# Fitting a nanobody to ribosomal protein uS9

The target is uS9, a protein of the small ribosomal subunit. The site spans an exposed, glycine-rich loop, the neighboring strands and two helical stretches that offer both charged and hydrophobic side chains.

Target sequence: MTQQQYYYGTGRRKTAIARVRVYNTPGGSTVNGRPIDEVFTVGAWLRQAISPLQVTDLADKVTVVAKTHGGGTAGQAGAFAHGLARALVVMDENYRKPLRAAGLMTRDPRMKESKKYGLKRARKAPQYTKR

Starting nanobody: QVQLQESGGGLVQAGSSLRLACAATGSIFSKYSRGWYRQAPGKQRGMVAIISSNGRTLYADSVKGRFTISRDNAKNTVYLQMNSLKPEDTATYYCHAYRFRLRDGDLDYDSYWGQGTQVTVSS

This is the structural model for those sequences.
Amino acid sequence: MTQQQYYYGTGRRKTAIARVRVYNTPGGSTVNGRPIDEVFTVGAWLRQAISPLQVTDLADKVTVVAKTHGGGTAGQAGAFAHGLARALVVMDENYRKPLRAAGLMTRDPRMKESKKYGLKRARKAPQYTKR
Amino acid sequence: QVQLQESGGGLVQAGSSLRLACAATGSIFSKYSRGWYRQAPGKQRGMVAIISSNGRTLYADSVKGRFTISRDNAKNTVYLQMNSLKPEDTATYYCHAYRFRLRDGDLDYDSYWGQGTQVTVSS
């Protein structure tokens, strides 16, 4: 009996890998067959992992089922978020832009692809850097 | 405040059926997704079935076609009908209620578990 269509994404952070399925129905999220809040027990890890759902306003509309391995739990939370963002784009391309703007479409959010242009003015922006 | 109570477990022979129930107290039912998870000795807790707030269902591959999850809004209760039970279905079965909430601009995750009911399937 075929249950449901899902959308798939793979994510990476450092040595952690996540294989993420998104089902277009509300439900509980699991990682390695366990509820997500039992795997990502530190609040910052859980918030990072589910941030793609917050960015897209899908938290009450989808179920996420993932398998992770490698790295530590913090790395797996990042890999999960990356894989989830990619799966959401497969579900609907309109999510690509807000997810990219939130830095969720790259395996390392510190990648500087678009920030090179910002560095030309970083001395007056805060921060830039430093600070 | 919010409590989940499982019932309906027991010892049965392979091939038998059982129906588990999970009653909830409080106003959890209408906006929460509910689920059943199980834990065998020496293993981690794993998903068995989920029913969303809009009634859609998701099953683990190992139970598809044998188990059915349902909800009864009037009784604030979810059920797991387990048919054609196998020894590998032996586990403690837990019910789960979950939703995301927006609180002061932050996204929060409400998650509640029952205390579990034992299901033992003899060969």

All structures and binding effects here come from computation, not measurement. Residues are numbered sequentially along each chain, without an antibody numbering scheme. Every replacement is in the nanobody, and each mutant is built on and compared with the running best, initially the starting design.

## Phe100→Pro/Leu107→Glu

This pair is predicted to impair binding, and the starting design stays. Both original CDR3 residues lie on a largely hydrophobic patch around target Ile50. The mutant has no reliable pose, but losing an aromatic ring and bringing a charge to that patch could both be costly.

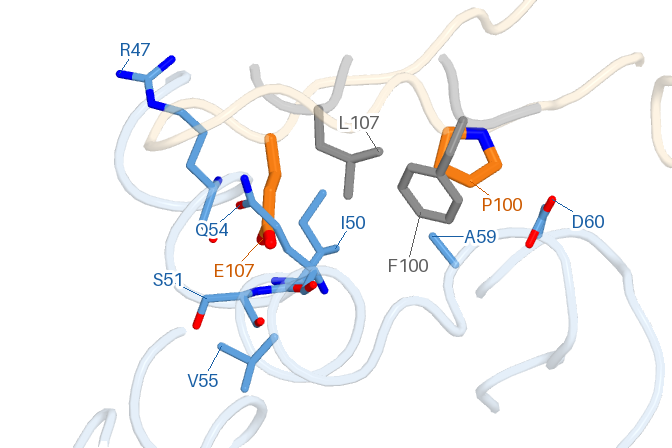
Leu107→Glu/Phe100→Pro overlaid on the earlier pose near target Ile50, Gln54 and Ala59, with old side chains gray, new ones orange and target residues blue. Here and below, any dashes link polar atoms that lie close in one sampled model; only those that persist from model to model count as bonds in the text.

## Ser33→Val/Leu58→Tyr/Tyr98→Asn/Ser111→Gln

The mutant comes out behind in the prediction. Originally, Ser33 and Tyr98 hydrogen-bond to the backbone of target Gly27, Ser111 bonds to target Asp37, and Leu58 touches target Gln4 and Tyr23. With no dependable pose afterward, no single replacement can be blamed.

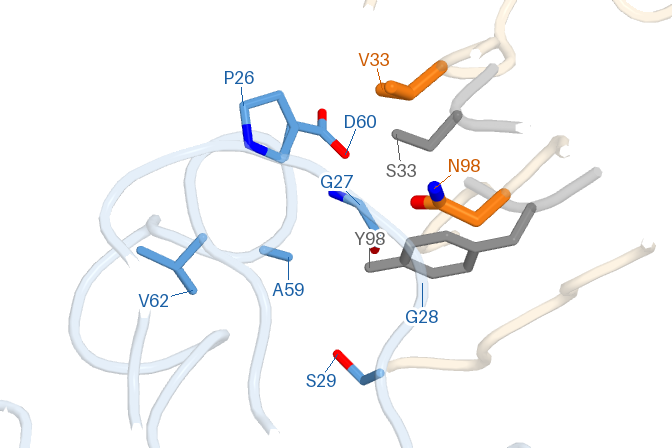
Tyr98→Asn/Ser33→Val beside target Pro26, Gly27 and Gly28.

## Tyr59→Ser

Predicted binding is about the same, so the replacement is not kept. Tyr59, in CDR2, has no lasting contact with the target, which fits the neutral result, although the mutant's pose is uncertain.

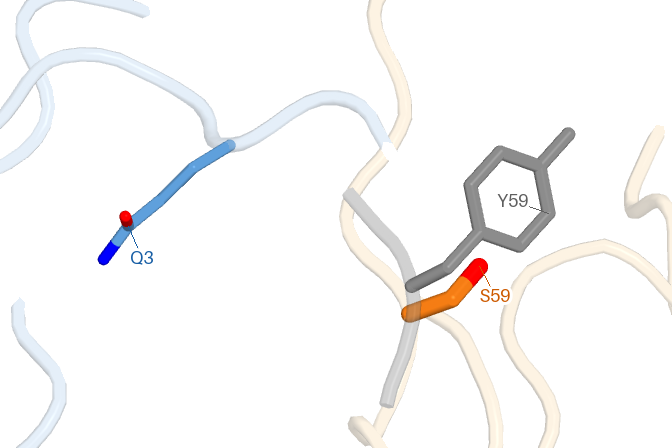
Tyr59→Ser near target Gln3.

## Tyr98→Asn/Asp106→Ser

This pair is predicted to improve binding and becomes the running best. In CDR3, the smaller Asn98 trades tyrosine's contacts for a hydrogen bond to the backbone of target Gly28. Ser106 grazes target Gln54, where aspartate had no stable contact.

The nanobody's Ser33 and Asn54 also gain hydrogen bonds, to target Gly28 and Thr25. A closer fit to the loop may explain the gain, though the two replacements share the credit.

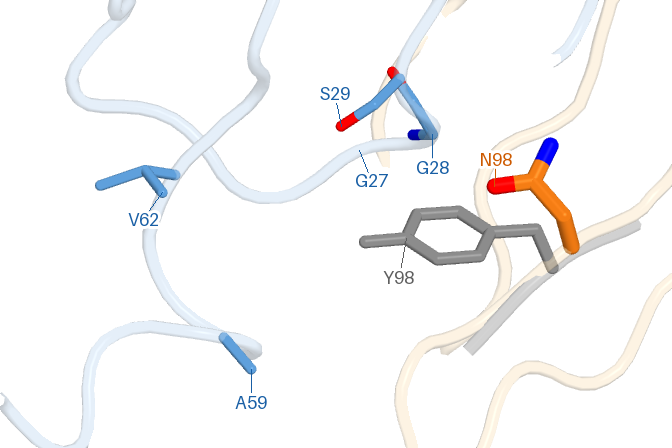
Tyr98→Asn beside target Gly27, Gly28 and Ser29.

## Ser53→Met/Leu107→Gln

By the model, this mutant is far less likely to bind. Ser53 in CDR2 only brushes target Pro26, while Leu107 rests against target Ile50, Gln54 and Ala59. No convincing pose emerges. Polar glutamine may suit that patch poorly, or methionine may crowd the loop.

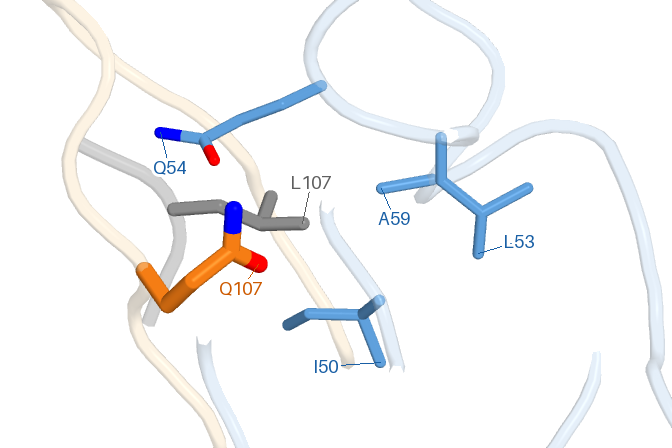
Leu107→Gln with target Ile50, Leu53, Gln54 and Ala59.

## Ser33→Pro

This single CDR1 replacement comes out far ahead in the prediction and is carried forward. Serine touches target Gly27 and hydrogen-bonds to the Gly28 backbone. Proline gives up the bond and sits against target Pro26 and Gly27.

The nanobody's Ile50 gains contact with both glycines and its Gln44 bonds to target Arg34, while Asn54 loses its hold on the loop. Proline's ring probably fits well against the exposed backbone, and may stiffen CDR1 too.

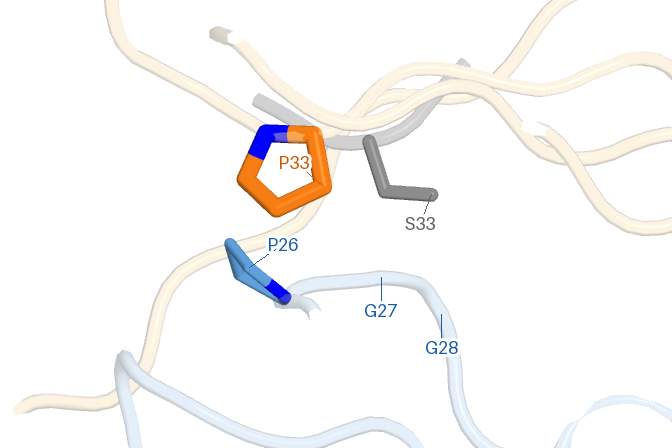
Ser33→Pro beside target Pro26, Gly27 and Gly28.

## Ser106→Tyr/Tyr109→Ile

These CDR3 replacements are predicted to impair binding and are dropped. Position 106 touches target Arg47 either way. Tyr109 hydrogen-bonds to the backbone of target Ser29 and covers Ile36 and Asp37, whereas isoleucine contacts target Leu46 and Ile50 instead. The new hydrophobic contacts seem not to repay the loss of that reach and some packing against the loop.

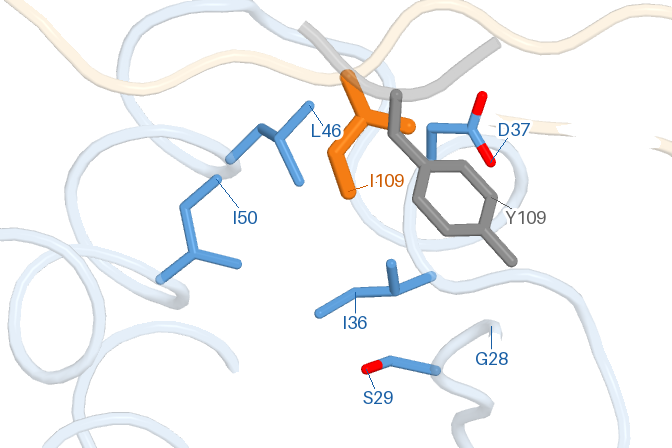
Tyr109→Ile among target Ser29, Ile36, Asp37, Leu46 and Ile50.

## Leu102→Ala/Leu107→Phe

The prediction puts this mutant far behind. Alanine loses Leu102's contact with target Gln54. Phe107 still meets target Ile50, Gln54 and Ala59, but lacks leucine's contact with Leu53 and its backbone hydrogen bond to Gln54. The nanobody's Gly105 also loses its bond to that glutamine, suggesting that CDR3 needs the right shape here as well as hydrophobicity.

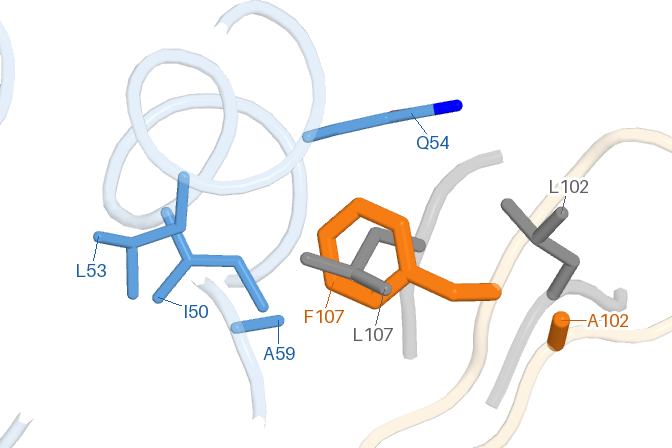
Leu107→Phe/Leu102→Ala with target Ile50, Leu53, Gln54 and Ala59.

## Ser52→Asp/Thr57→Ser/Phe100→Asp/Ser106→Lys

Binding is predicted to be much impaired, and the model finds no trustworthy pose. In the running best, Ser52 hydrogen-bonds to target Thr25, Thr57 makes a backbone bond with target Gln4, and Ser106 touches target Arg47. Phe100→Asp is a plausible culprit, since it puts a charge where a ring covered target Ile50, Leu53 and Ala59.

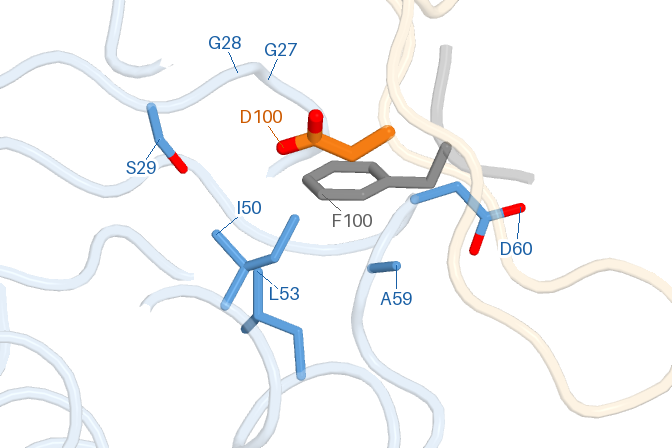
Phe100→Asp near target Ile50, Leu53 and Ala59.

## Phe29→Asp/Pro33→Ser/Leu58→Asn/Asn98→Tyr

This combination is far less likely to bind, by the model, and its pose is unresolved. It reverses two adopted replacements facing target Gly27 and Gly28, and makes the side chain against target Tyr23 polar. Phe29 has no consistent contact to lose. Giving up Pro33 probably matters, given its effect alone.

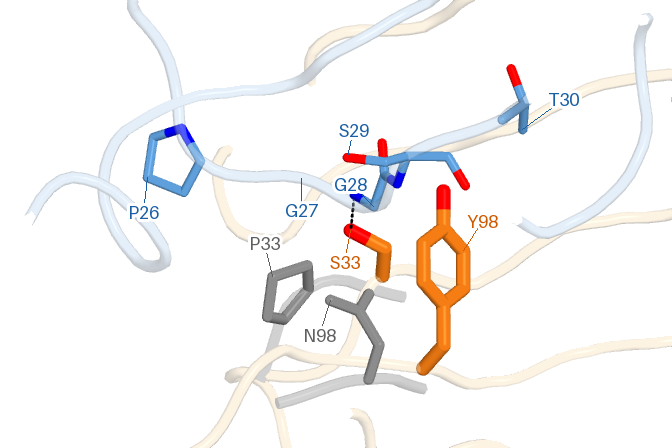
Asn98→Tyr/Pro33→Ser along the target loop from Pro26 to Thr30.

## Arg56→Lys/Leu58→Met

The prediction is essentially level, and the running best stands. Both CDR2 replacements preserve their chemistry. Lysine lies against target Thr25 as arginine does, and methionine keeps leucine's contact with target Tyr23 while also reaching Val65, to no evident benefit.

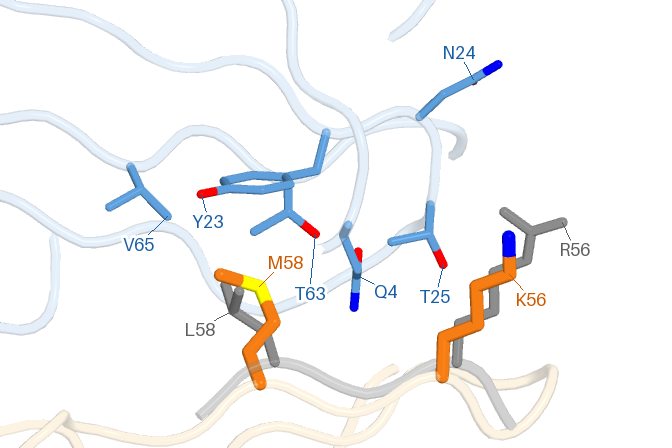
Leu58→Met/Arg56→Lys near target Tyr23, Thr25 and Val65.

## Leu58→Asp/Asn98→Thr/Leu102→Tyr/Ser111→Leu

This mutant falls far behind in the prediction, with no settled pose. It puts a charge by target Tyr23 and a bulky ring by target Gln54. It also removes the side chains that hydrogen-bond to target Gly28 and Asp37, and leucine has no polar group to replace Ser111's hydroxyl. Any of these could contribute.

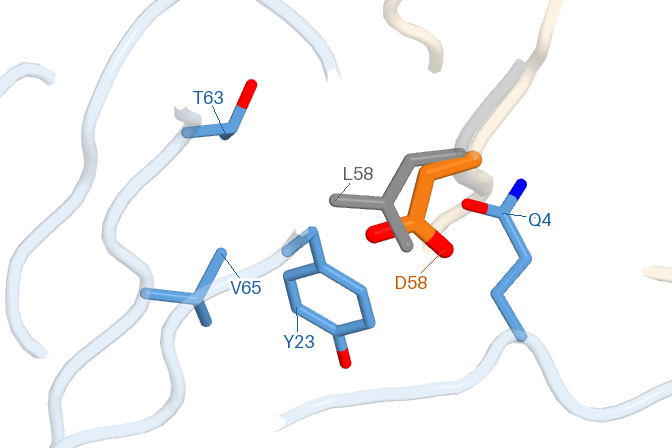
Leu58→Asp overlaid on the earlier pose, near target Tyr23 and Val65.

## Leu58→Lys/Tyr109→Ala

The pair is predicted to impair binding severely, and cannot be placed reliably on the target. Alanine is too short to reproduce Tyr109's contacts with target Ser29, Ile36 and Asp37. Lysine meanwhile brings a charge to the spot where Leu58 meets target Tyr23, so both replacements are suspect.

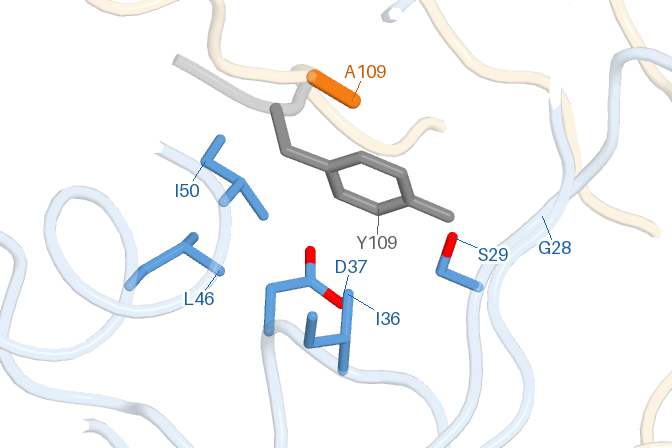
Tyr109→Ala overlaid on the earlier pose, with target Ser29, Ile36 and Asp37.

## Asn54→Asp/Arg56→Lys/Phe100→Tyr/Leu102→Ile

By the model, this mutant is more likely to bind, and it becomes the running best. Tyr100 keeps phenylalanine's packing on target Ile50, Leu53 and Ala59 and adds a hydrogen bond to Ser29. Asp54 bonds to target Thr25 and touches Pro26, where asparagine made only glancing contact.

Lys56 adds a contact with target Gln4, Ile102 eases away from target Gln54, and Asn98 loses its bond to target Gly28. The new hydrogen bonds plausibly outweigh the losses, but neither is tested alone.

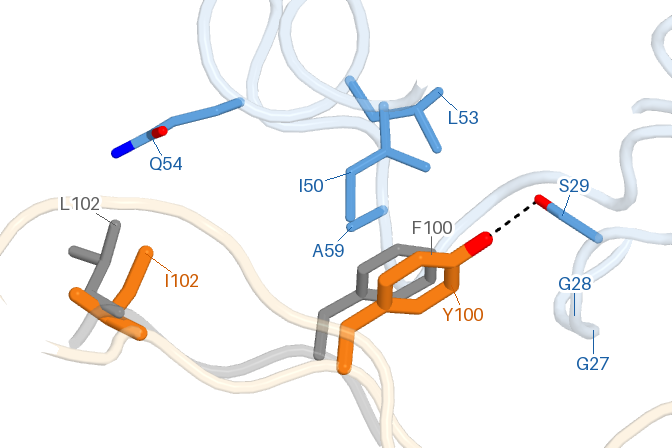
Phe100→Tyr/Leu102→Ile with target Ser29, Ile50, Leu53, Gln54 and Ala59.

## Phe29→Asp/Asp108→Arg

This pair comes out ahead in the prediction and is kept. Position 29 in CDR1 makes no persistent contact either way, and Arg108 in CDR3 loses aspartate's faint contact with target Leu46 and Ile50. Framework Trp113 gains target Glu38, while several other contacts disappear. The contacts do not explain the gain.

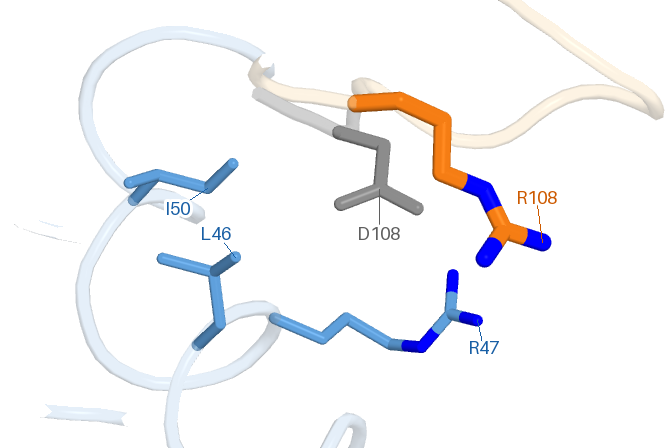
Asp108→Arg near target Leu46, Arg47 and Ile50.

## Ile50→Tyr

Replacing the nanobody's Ile50, in CDR2, is predicted to impair binding. Isoleucine just skims target Gly27 and Thr30, while tyrosine presses against Gly27 and Gly28. However, the nanobody's Tyr37, Met47 and Ser52 lose packing on target Arg34, Gly33 and Thr25, respectively. The larger ring may gain its contacts by displacing its neighbors.

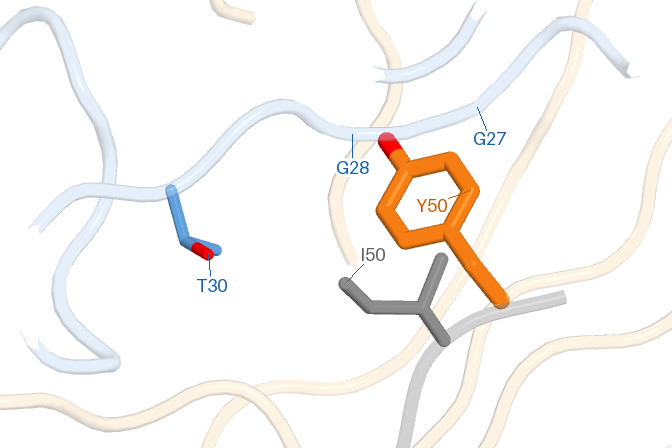
The nanobody's Ile50→Tyr beside target Gly27, Gly28 and Thr30.

## Pro33→Ser/Asp54→Ser/Leu58→Ser/Ser106→Arg

The mutant lands far behind in the prediction, without a credible pose. It removes the proline against target Gly27, the aspartate bonded to target Thr25 and the leucine near target Tyr23. Arginine at 106 could also be repelled by target Arg47, though these effects cannot be separated.

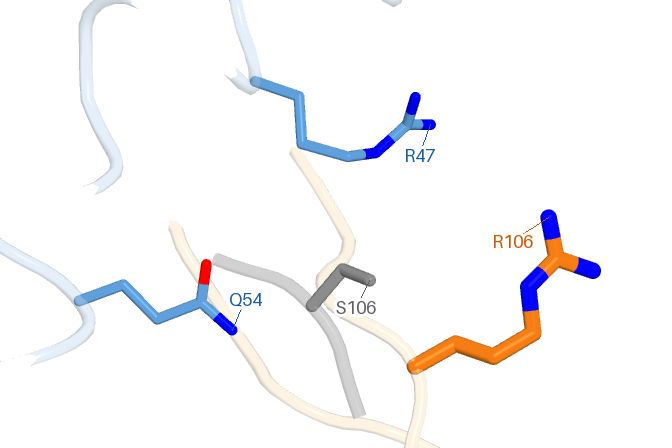
Ser106→Arg near target Arg47 and Gln54.

## The best design

The best design overall carries Phe29→Asp/Ser33→Pro/Asn54→Asp/Arg56→Lys/Tyr98→Asn/Phe100→Tyr/Leu102→Ile/Asp106→Ser/Asp108→Arg. The model is confident in its interface and rates it far more likely to bind than the starting nanobody.

Final sequence: QVQLQESGGGLVQAGSSLRLACAATGSIDSKYPRGWYRQAPGKQRGMVAIISSDGKTLYADSVKGRFTISRDNAKNTVYLQMNSLKPEDTATYYCHANRYRIRDGSLRYDSYWGQGTQVTVSS

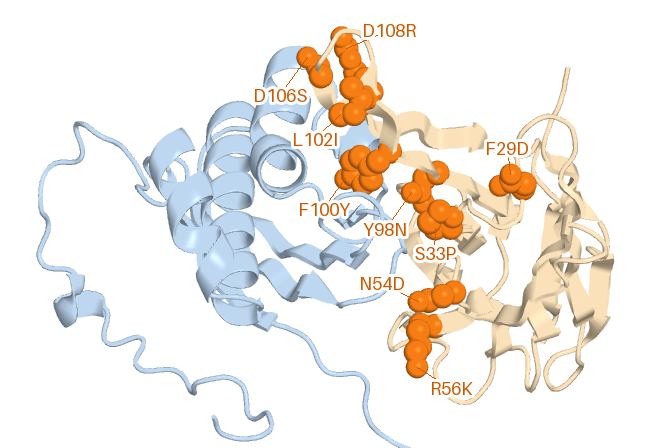
The whole final complex, with the target pale blue, the nanobody pale orange and side chains that differ from the start as orange spheres.

## What uS9 wants from a binder

Along the target loop from Thr25 to Gly28, the predictions favor compact side chains: proline at nanobody position 33, the clearest single gain, with Ser52 and Asp54 hydrogen-bonding to target Thr25. On the patch formed by target Ile50, Leu53 and Ala59, they favor an aromatic ring at 100 and leucine at 107, with the CDR3 backbone bonding to target Gln54.

Around target Gly33 to Glu38, the favored design keeps Tyr109 and Ser111, supported by Tyr37, Met47, His96 and Trp113, plus a salt bridge from framework Arg45 to target Glu38. Nanobody position 58 appears to suit leucine or methionine.

The predictions argue against tyrosine at nanobody position 50. More tentatively, because these replacements come in groups, they also disfavor losing the ring at 100 or 109, replacing Leu107, and putting polar or charged side chains at 58.